# Editing a nanobody against a Vagococcus DUF2969 protein

The target, a DUF2969 domain-containing protein from Vagococcus: MKKNKSVEVELNEVTVQRNGEMVTIYQLTSGKTVIGEITELSENKFQVSSGTSFNLFTKSIDSGCEELLRYWNLTN

The starting binder, a 119-residue nanobody (VHH): QVQLQESGGGLVQAGGSLRLSCAASGSSISNYIVGWYRQAPGKLRELVAAIRSDGSTEYADSVKGRFTISRDNAKNTVYLQMNSLKAEDTAVYYCNAQRFVGNIWYNYWGQGTQVTVSS

The predicted pose of the binder on its target:
């Protein structure tokens, strides 16, 4: 049985070092649950990931969040 | 608040057709991504088809060429035309409408409609 709701999600910006370069990552969460993350590769290229199996590219943070939430509907 | 009601399921012979409807009430779903998902007993839920607000569509490989998703915003309704039905299409079909805006995830499901394809 699926629950119908509106849920506030948070997008937390974190800067990490990868391959000697500082990279901005946006972590999408609902409460304490991490839905996935979006890594800024360039101004209009973002890598969207959840775990090891879900990975794609989008042109904006907003579309990245959308893809993560669609994936979430399959598994939750 | 959005409420979704699926209809159009039933028993149909293989090779036949059904049209599922997902009627929304409470608020317009014109800006939502609307998808049809299905789940058969003992199997994982799968996305069957989705339509975005700009009209772009997506289909599972198993249904491409046989199923068509469409949206009628004036009736606040999304349809799934299912042609050339096969036994493996037997499942409960669920409508989902979702939208992410202003850090709020709106996610609504219908109760499901049974589709049973007999040989």
């Amino acid at each position: 049985m699926k629950k119908n709701k509106s849920v506030e999600v948070e997008l937390n910006e974190v800067t990490v070092q990868r391959n000697g370069e500082m990279v901005t990552i946006y972590q999408l969460t609902s409460g304490k649950t991490v839905i996935g993350e979006i890594t800024e590769l360039s101004e209009n290229k973002f890598q969207v990931s959840s775990g090891t199996s879900f990975n794609l590219f989008t042109k904006s943070i907003d579309s990245g969040c959308e893809e993560l939430l669609r994936y979430w509907n399959l598994t939750n | 608040q959005v409420q979704l009601q699926e209809s159009g399921g039933g028993l149909v012979q293989a090779g036949g057709s059904l049209r599922l409807s997902c009627a929304a009430s409470g608020s317009s779903i014109s800006n939502y991504i609307v998808g049809w998902y299905r789940q058969a007993p003992g199997k994982l839920r799968e996305l069957v088809a989705a339509i975005r607000s700009d009209g772009s569509t997506e289909y599972a490989d198993s249904v491409k060429g046989r199923f068509t998703i469409s949206r009628d915003n004036a009736k606040n309704t999304v349809y799934l035309q299912m042609n050339s039905l096969k036994a493996e299409d037997t499942a409960v079909y669920y409508c989902n409408a979702q939208r992410f805006v202003g850090n709020i995830w709106y996610n609504y499901w219908g109760q499901g409609t049974q589709v049973t394809v007999s040989s």

The site combines the target's N-terminal stretch, including a strand from K5 to E8, with a helix spanning C65 to L74. The binder's CDR3 loop pairs with the strand through backbone hydrogen bonds and rests against the helix, which CDR1, CDR2 and the framework also touch. Numbering is sequential along each chain rather than by an antibody scheme, and every replacement is in the binder.

All structures and binding effects here are computed, not measured.

## Design 1: I33H and W105Q

Would you keep this pair or drop it?

Prediction: Drop it; binding suffers greatly.

I33 in CDR1 packs against target E66 and R70. W105 in CDR3 pairs with the backbone of target V7 and covers target L69, W72 and N73. The variant has no reliable bound structure. Losing a large ring from a hydrophobic patch is a plausible cause, but the replacements are not tested separately.

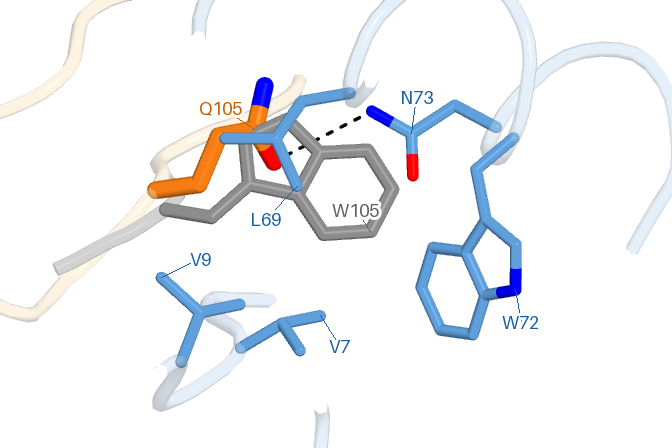
W105Q near target V7, L69, W72 and N73, with the old side chain gray, the new one orange and target residues blue. The close-ups each come from a single predicted structure, whose polar contacts are dashed; a bond that most other predictions lack is treated as absent in the text.

## Design 2: I33G

Does I33G retain less affinity than the best design so far?

Prediction: No, it retains about the same.

Glycine gives up isoleucine's packing and only grazes target E66. Binder L47 now meets target R70, and binder R52 packs against target E66, perhaps compensating. The starting design stays.

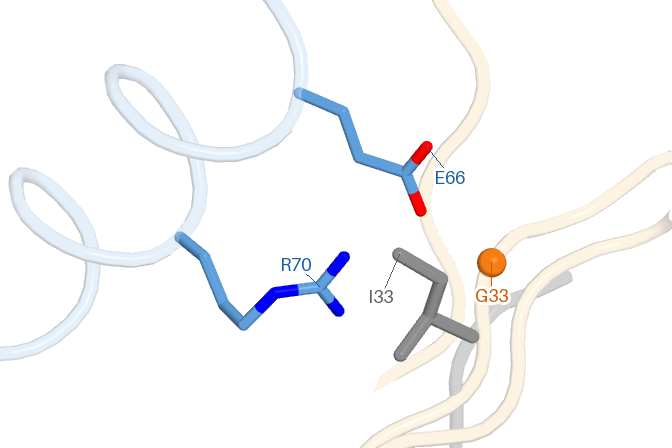
I33G beside target E66 and R70.

## Design 3: Y108W

Does Y108W strengthen or weaken binding?

Prediction: Neither; binding stays about the same.

Y108 in CDR3 rests on target N4, and tryptophan also reaches target K5. These polar neighbours may offer a larger ring little reward. Y108 stays.

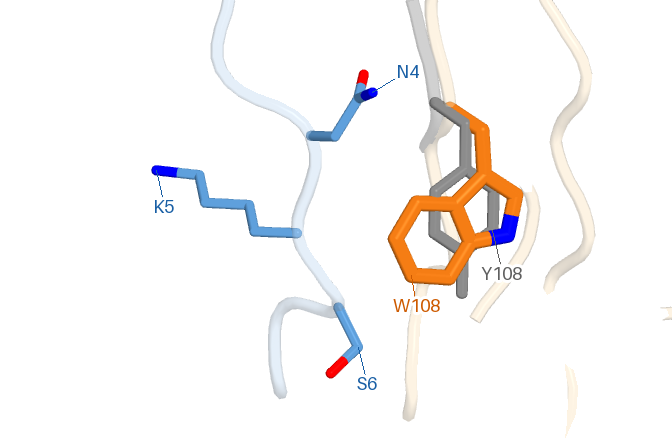
Y108W beside target N4, K5 and S6.

## Design 4: Q98F

Put plainly, does Q98F help or harm binding?

Prediction: It helps.

Q98 in CDR3 lies against target R70. Phenylalanine instead packs on target E66 and L69, while binder W105 loses its contact with target N73. A nonpolar ring probably covers the target's leucine better than a polar amide can. Q98F is carried forward.

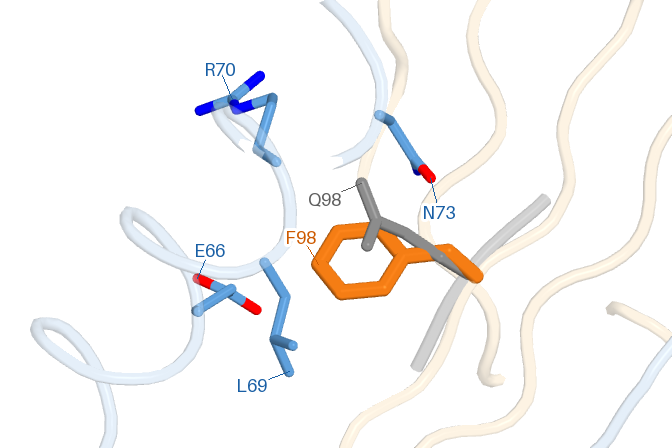
Q98F among target E66, L69, R70 and N73.

## Design 5: F100L

Can F100L out-bind the best design so far?

Prediction: Yes, it can.

F100 in CDR3 touches target V9, C65 and L69; leucine keeps C65 and L69. Elsewhere, binder L47 meets target R70, binder Y94 meets target M1, and binder E58 approaches the like-charged target E67. A smaller hydrophobic group may let the interface settle more comfortably. F100L is carried forward.

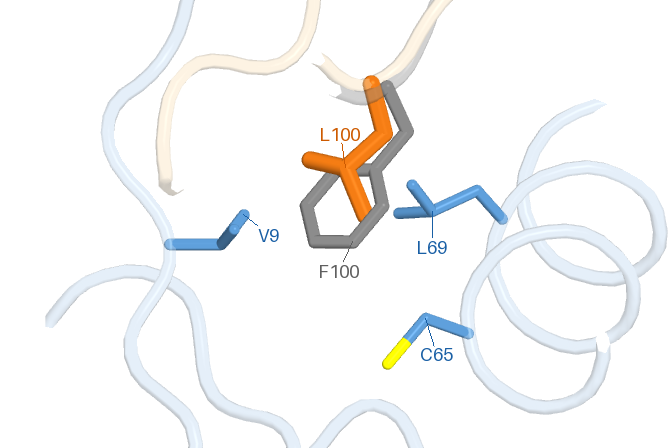
F100L beside target V9, C65 and L69.

## Design 6: R52S and N103M

Is this pair one to keep or to drop?

Prediction: Drop it; binding suffers.

R52 in CDR2 forms salt bridges with target E66 and E67, whereas serine makes no lasting contact. In CDR3, methionine trades N103's hydrogen bond to target E8 for packing on target V9 and E10, keeping the backbone pairing. Binder I33 and L47 also lose their helix packing. The missing salt bridges are a likely cost, though neither replacement is isolated.

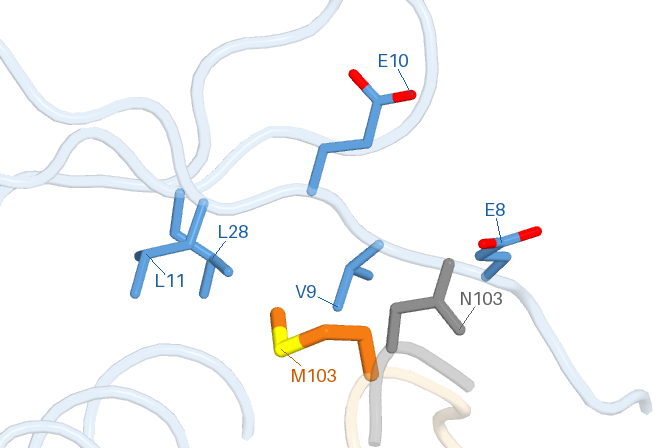
N103M beside target E8, V9 and E10.

## Design 7: N103G

Does N103G hold less affinity than the best design so far?

Prediction: No, it holds about as much.

Glycine loses the hydrogen bond to target E8 but still pairs with the backbone of target V9. The main chain seems to do the useful work here. N103 stays.

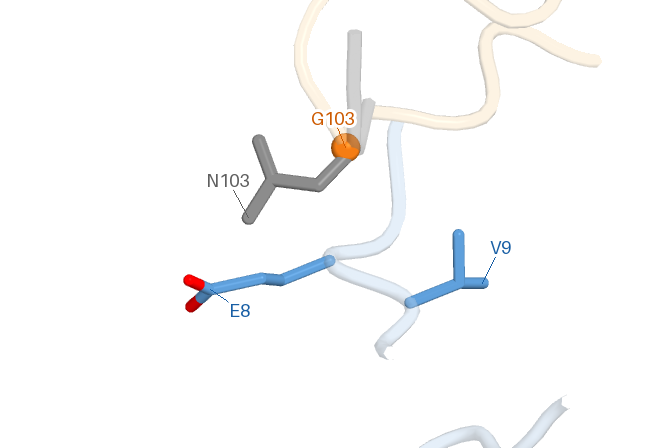
N103G beside target E8 and V9.

## Design 8: I33D and W105F

Do these replacements strengthen or weaken binding?

Prediction: They strengthen it.

Where I33 packed on target E66, D33 forms a salt bridge with target R70, despite E66's nearby negative charge. F105 keeps tryptophan's backbone pairing and its packing on target V7, L69 and W72, but not V9. Binder Y37 gains a hydrogen bond to the backbone of target R70, while losses include binder R52's salt bridge to target E66. The new charge pair, the smaller ring or both may be responsible. Both replacements are carried forward.

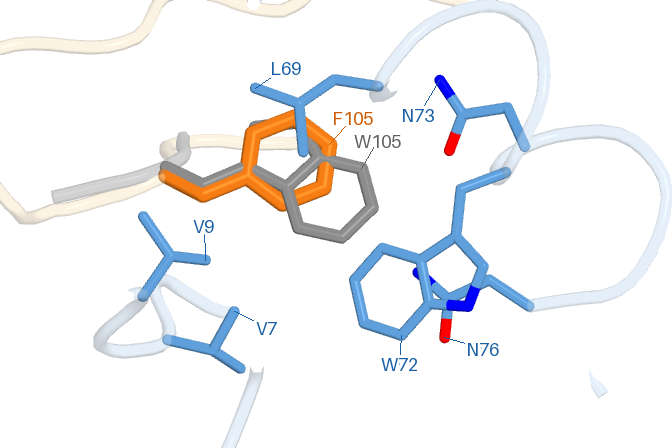
W105F among target V7, V9, L69 and W72.

## Design 9: F105Y

Does F105Y help or harm binding?

Prediction: It harms it.

Tyrosine keeps phenylalanine's contacts and adds a hydrogen bond to target N73, so the contacts alone do not explain the loss. Perhaps the new bond fails to repay the cost of stripping water from the hydroxyl. F105 stays.

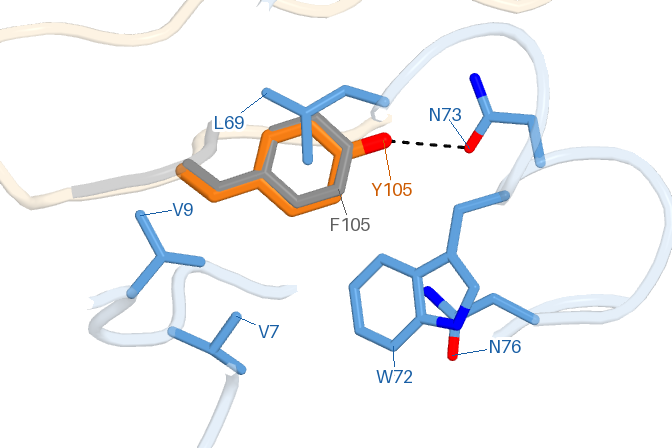
F105Y among target V7, L69, W72 and N73.

## Design 10: F98Y and F105M

Can this variant out-bind the best design so far?

Prediction: No, it falls far short.

F98 covers target E66, L69 and R70, and F105 covers target V7, L69 and W72. With a hydroxyl added to one ring and the other replaced by a flexible chain, no dependable pose emerges. Either change could disturb the packing around target L69. Both phenylalanines stay.

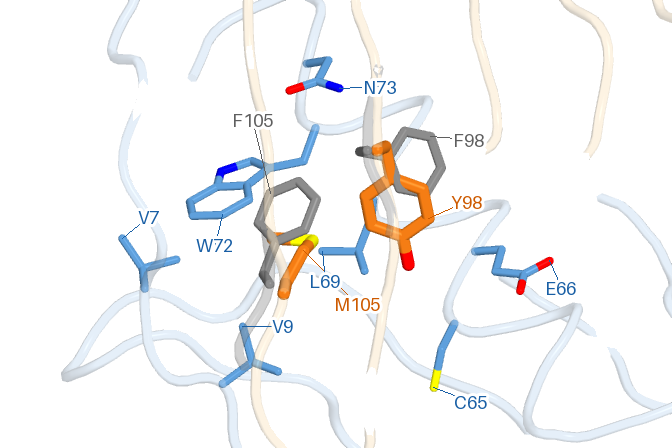
F98Y and F105M laid onto the earlier design's pose, near target V7, E66, L69 and W72.

## Design 11: D33L and N103D

Would you keep these replacements or drop them?

Prediction: Drop them; binding suffers badly.

L33 packs on target E66 but cannot keep the salt bridge to target R70. D103 loses the backbone pairing with target V9, possibly because its charge is repelled by target E8 and E10. Binder Y37 loses its bond to the target's helix, although binder R52 regains its salt bridge to target E66. The two replacements' effects cannot be separated.

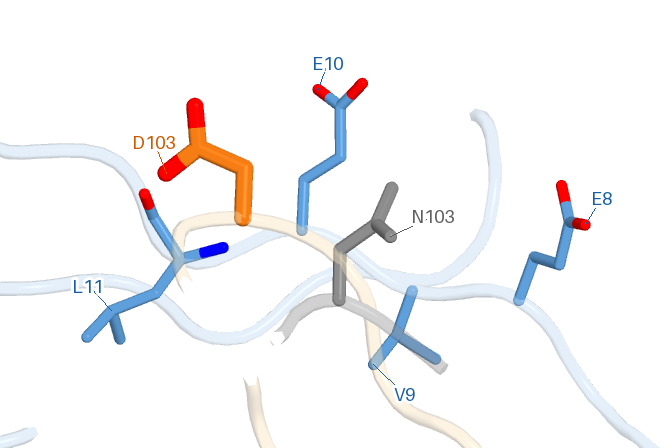
N103D beside target E8, V9 and E10.

## Design 12: N107D

Does N107D retain less affinity than the best design so far?

Prediction: Yes, far less.

N107 in CDR3 hydrogen-bonds to target N73; with aspartate, no trustworthy complex is found. Aspartate has nearly the same shape, but its charged side chain cannot donate a hydrogen bond, which suggests that this spot needs the neutral amide. N107 stays.

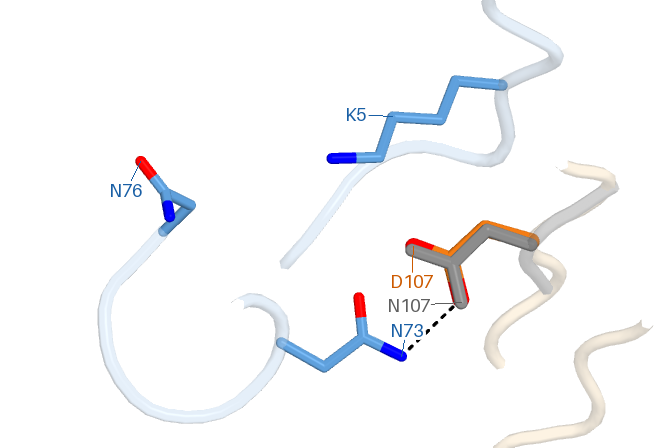
N107D near target K5, N73 and N76.

## Design 13: N103G

With D33 and F105 now in place, does N103G strengthen or weaken binding?

Prediction: Neither; binding is about unchanged.

Asparagine and glycine both pair with the backbone of target V9, again suggesting that this side chain contributes little. N103 stays.

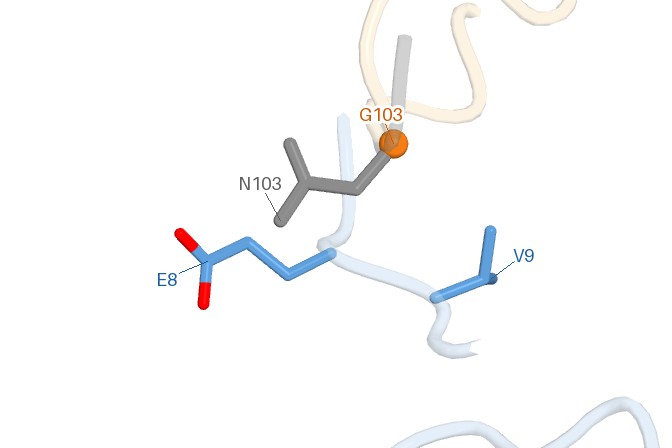
N103G next to target E8 and V9.

## Design 14: A50V and I104P

In plain terms, does this pair help or harm binding?

Prediction: It harms it greatly.

A50 in CDR2 packs on target R70, which valine only brushes. P104 in CDR3 still touches target E8, as isoleucine did, but the binder shifts. Binder Y37 and R45 find new hydrogen bonds, while salt bridges from binder D33 to target R70 and binder R52 to target E67 disappear. Valine may crowd the helix, or proline may distort the paired strand. Neither is kept.

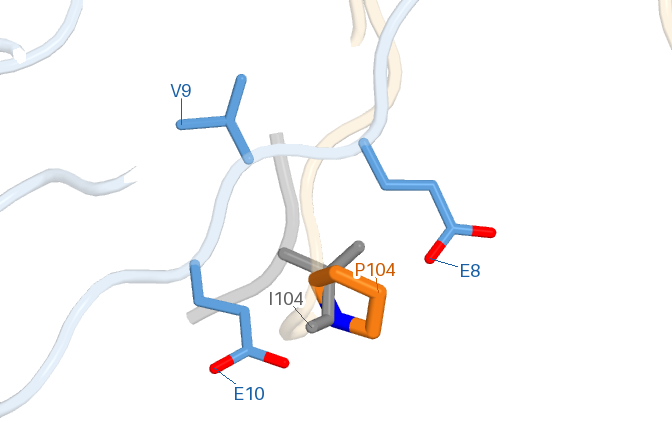
I104P near target E8, V9 and E10, with the old binder laid onto the new pose.

## Design 15: D33N and E58Q

Can this variant bind more tightly than the best design so far?

Prediction: Yes, it can.

D33 and CDR2's E58 each form a salt bridge with target R70, but sit near target E66 and E67, respectively. N33 instead hydrogen-bonds to E66, and Q58 makes only light contact with E67 and R70. Relief from repulsion, together with the new bond, may outweigh the lost salt bridges. Both replacements are carried forward, with the credit undivided.

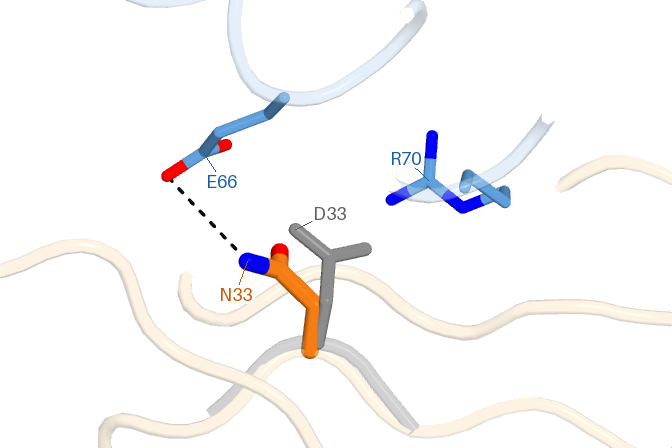
D33N beside target E66 and R70.

## Design 16: F105L

Should you keep F105L or drop it?

Prediction: Drop it; binding suffers.

Leucine preserves the backbone pairing and still touches target L69 and W72, but loses side-chain packing on target V7. Binder N33 gains a hydrogen bond to target R70, apparently too little to compensate. Phenylalanine probably spans the gap between strand and helix better.

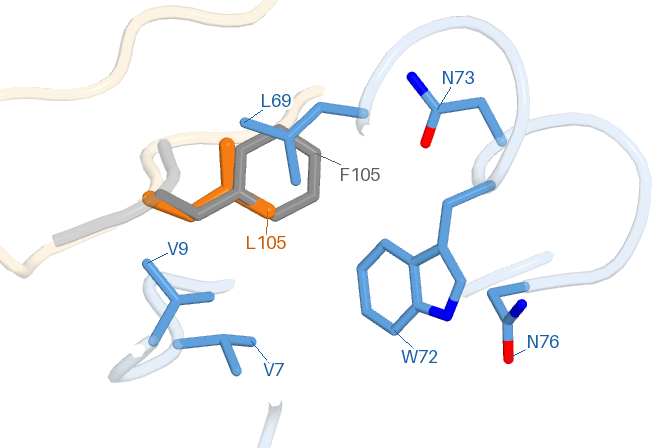
F105L among target V7, L69 and W72.

## Design 17: L100W and Y106Q

Does this variant retain less affinity than the best design so far?

Prediction: Yes, much less.

L100 touches target L69, while tryptophan also reaches target V9, L28 and C65. Y106 in CDR3 packs on target S6, whereas glutamine only skims target K5 and S6. Crowding at 100 would fit the earlier preference for leucine over phenylalanine, but losing the ring at 106 could also be the cause. Neither is kept.

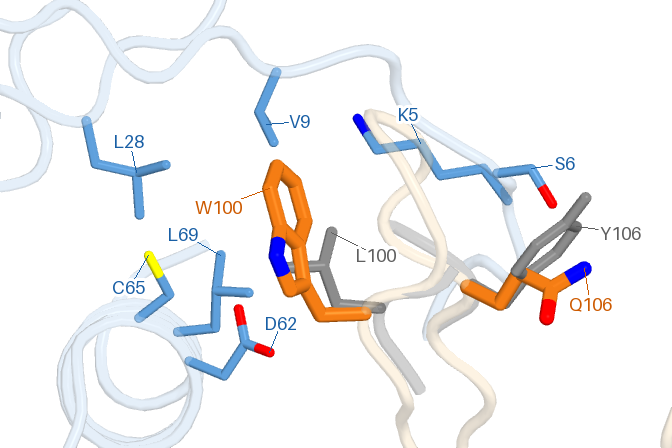
L100W and Y106Q near target K5, S6, V9, L28, C65 and L69.

## The best design overall

Design 15 carries I33N, E58Q, Q98F, F100L and W105F. It is predicted to bind far better than the starting design, with a confidently modelled interface.

Its sequence: QVQLQESGGGLVQAGGSLRLSCAASGSSISNYNVGWYRQAPGKLRELVAAIRSDGSTQYADSVKGRFTISRDNAKNTVYLQMNSLKAEDTAVYYCNAFRLVGNIFYNYWGQGTQVTVSS

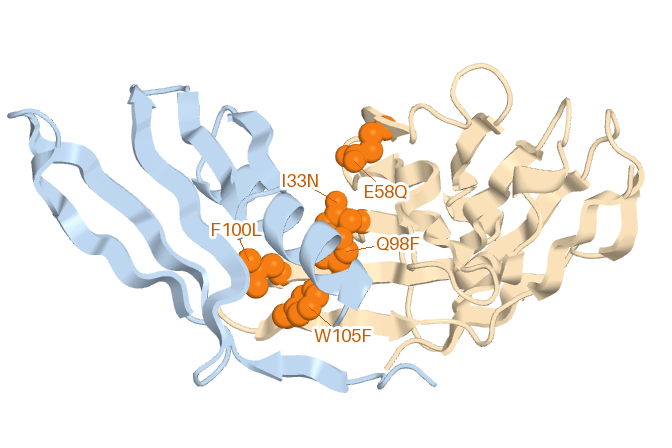
The final complex, with the target pale blue, the binder pale orange and side chains that differ from the start as orange spheres.

## What this target wants from a binder

The predictions favor well-fitted hydrophobic side chains around target L69: phenylalanine at binder 98, leucine at 100 and phenylalanine at 105. Avoid tyrosine or leucine at 105, and do not assume that more bulk or more contacts will help.

They also favor a CDR3 whose backbone pairs with the target's strand at 103 and 105. Position 103 accepts asparagine or glycine, and 108 accepts tyrosine or tryptophan. Keep the neutral amide at 107 facing target N73, and avoid aspartate there. Proline at 104 and aspartate at 103 are suspect, although each is tested only in a pair.

Against the mixed charges of target E66, E67 and R70, the predictions favor neutral amides at binder 33 and 58 together, with R52 retained for its salt bridge and a small residue at 50; this evidence also comes from paired replacements. Binder Y37, R45, N96 and W109 complete the modelled interface around target N73 and the N-terminus, but their alternatives remain untested.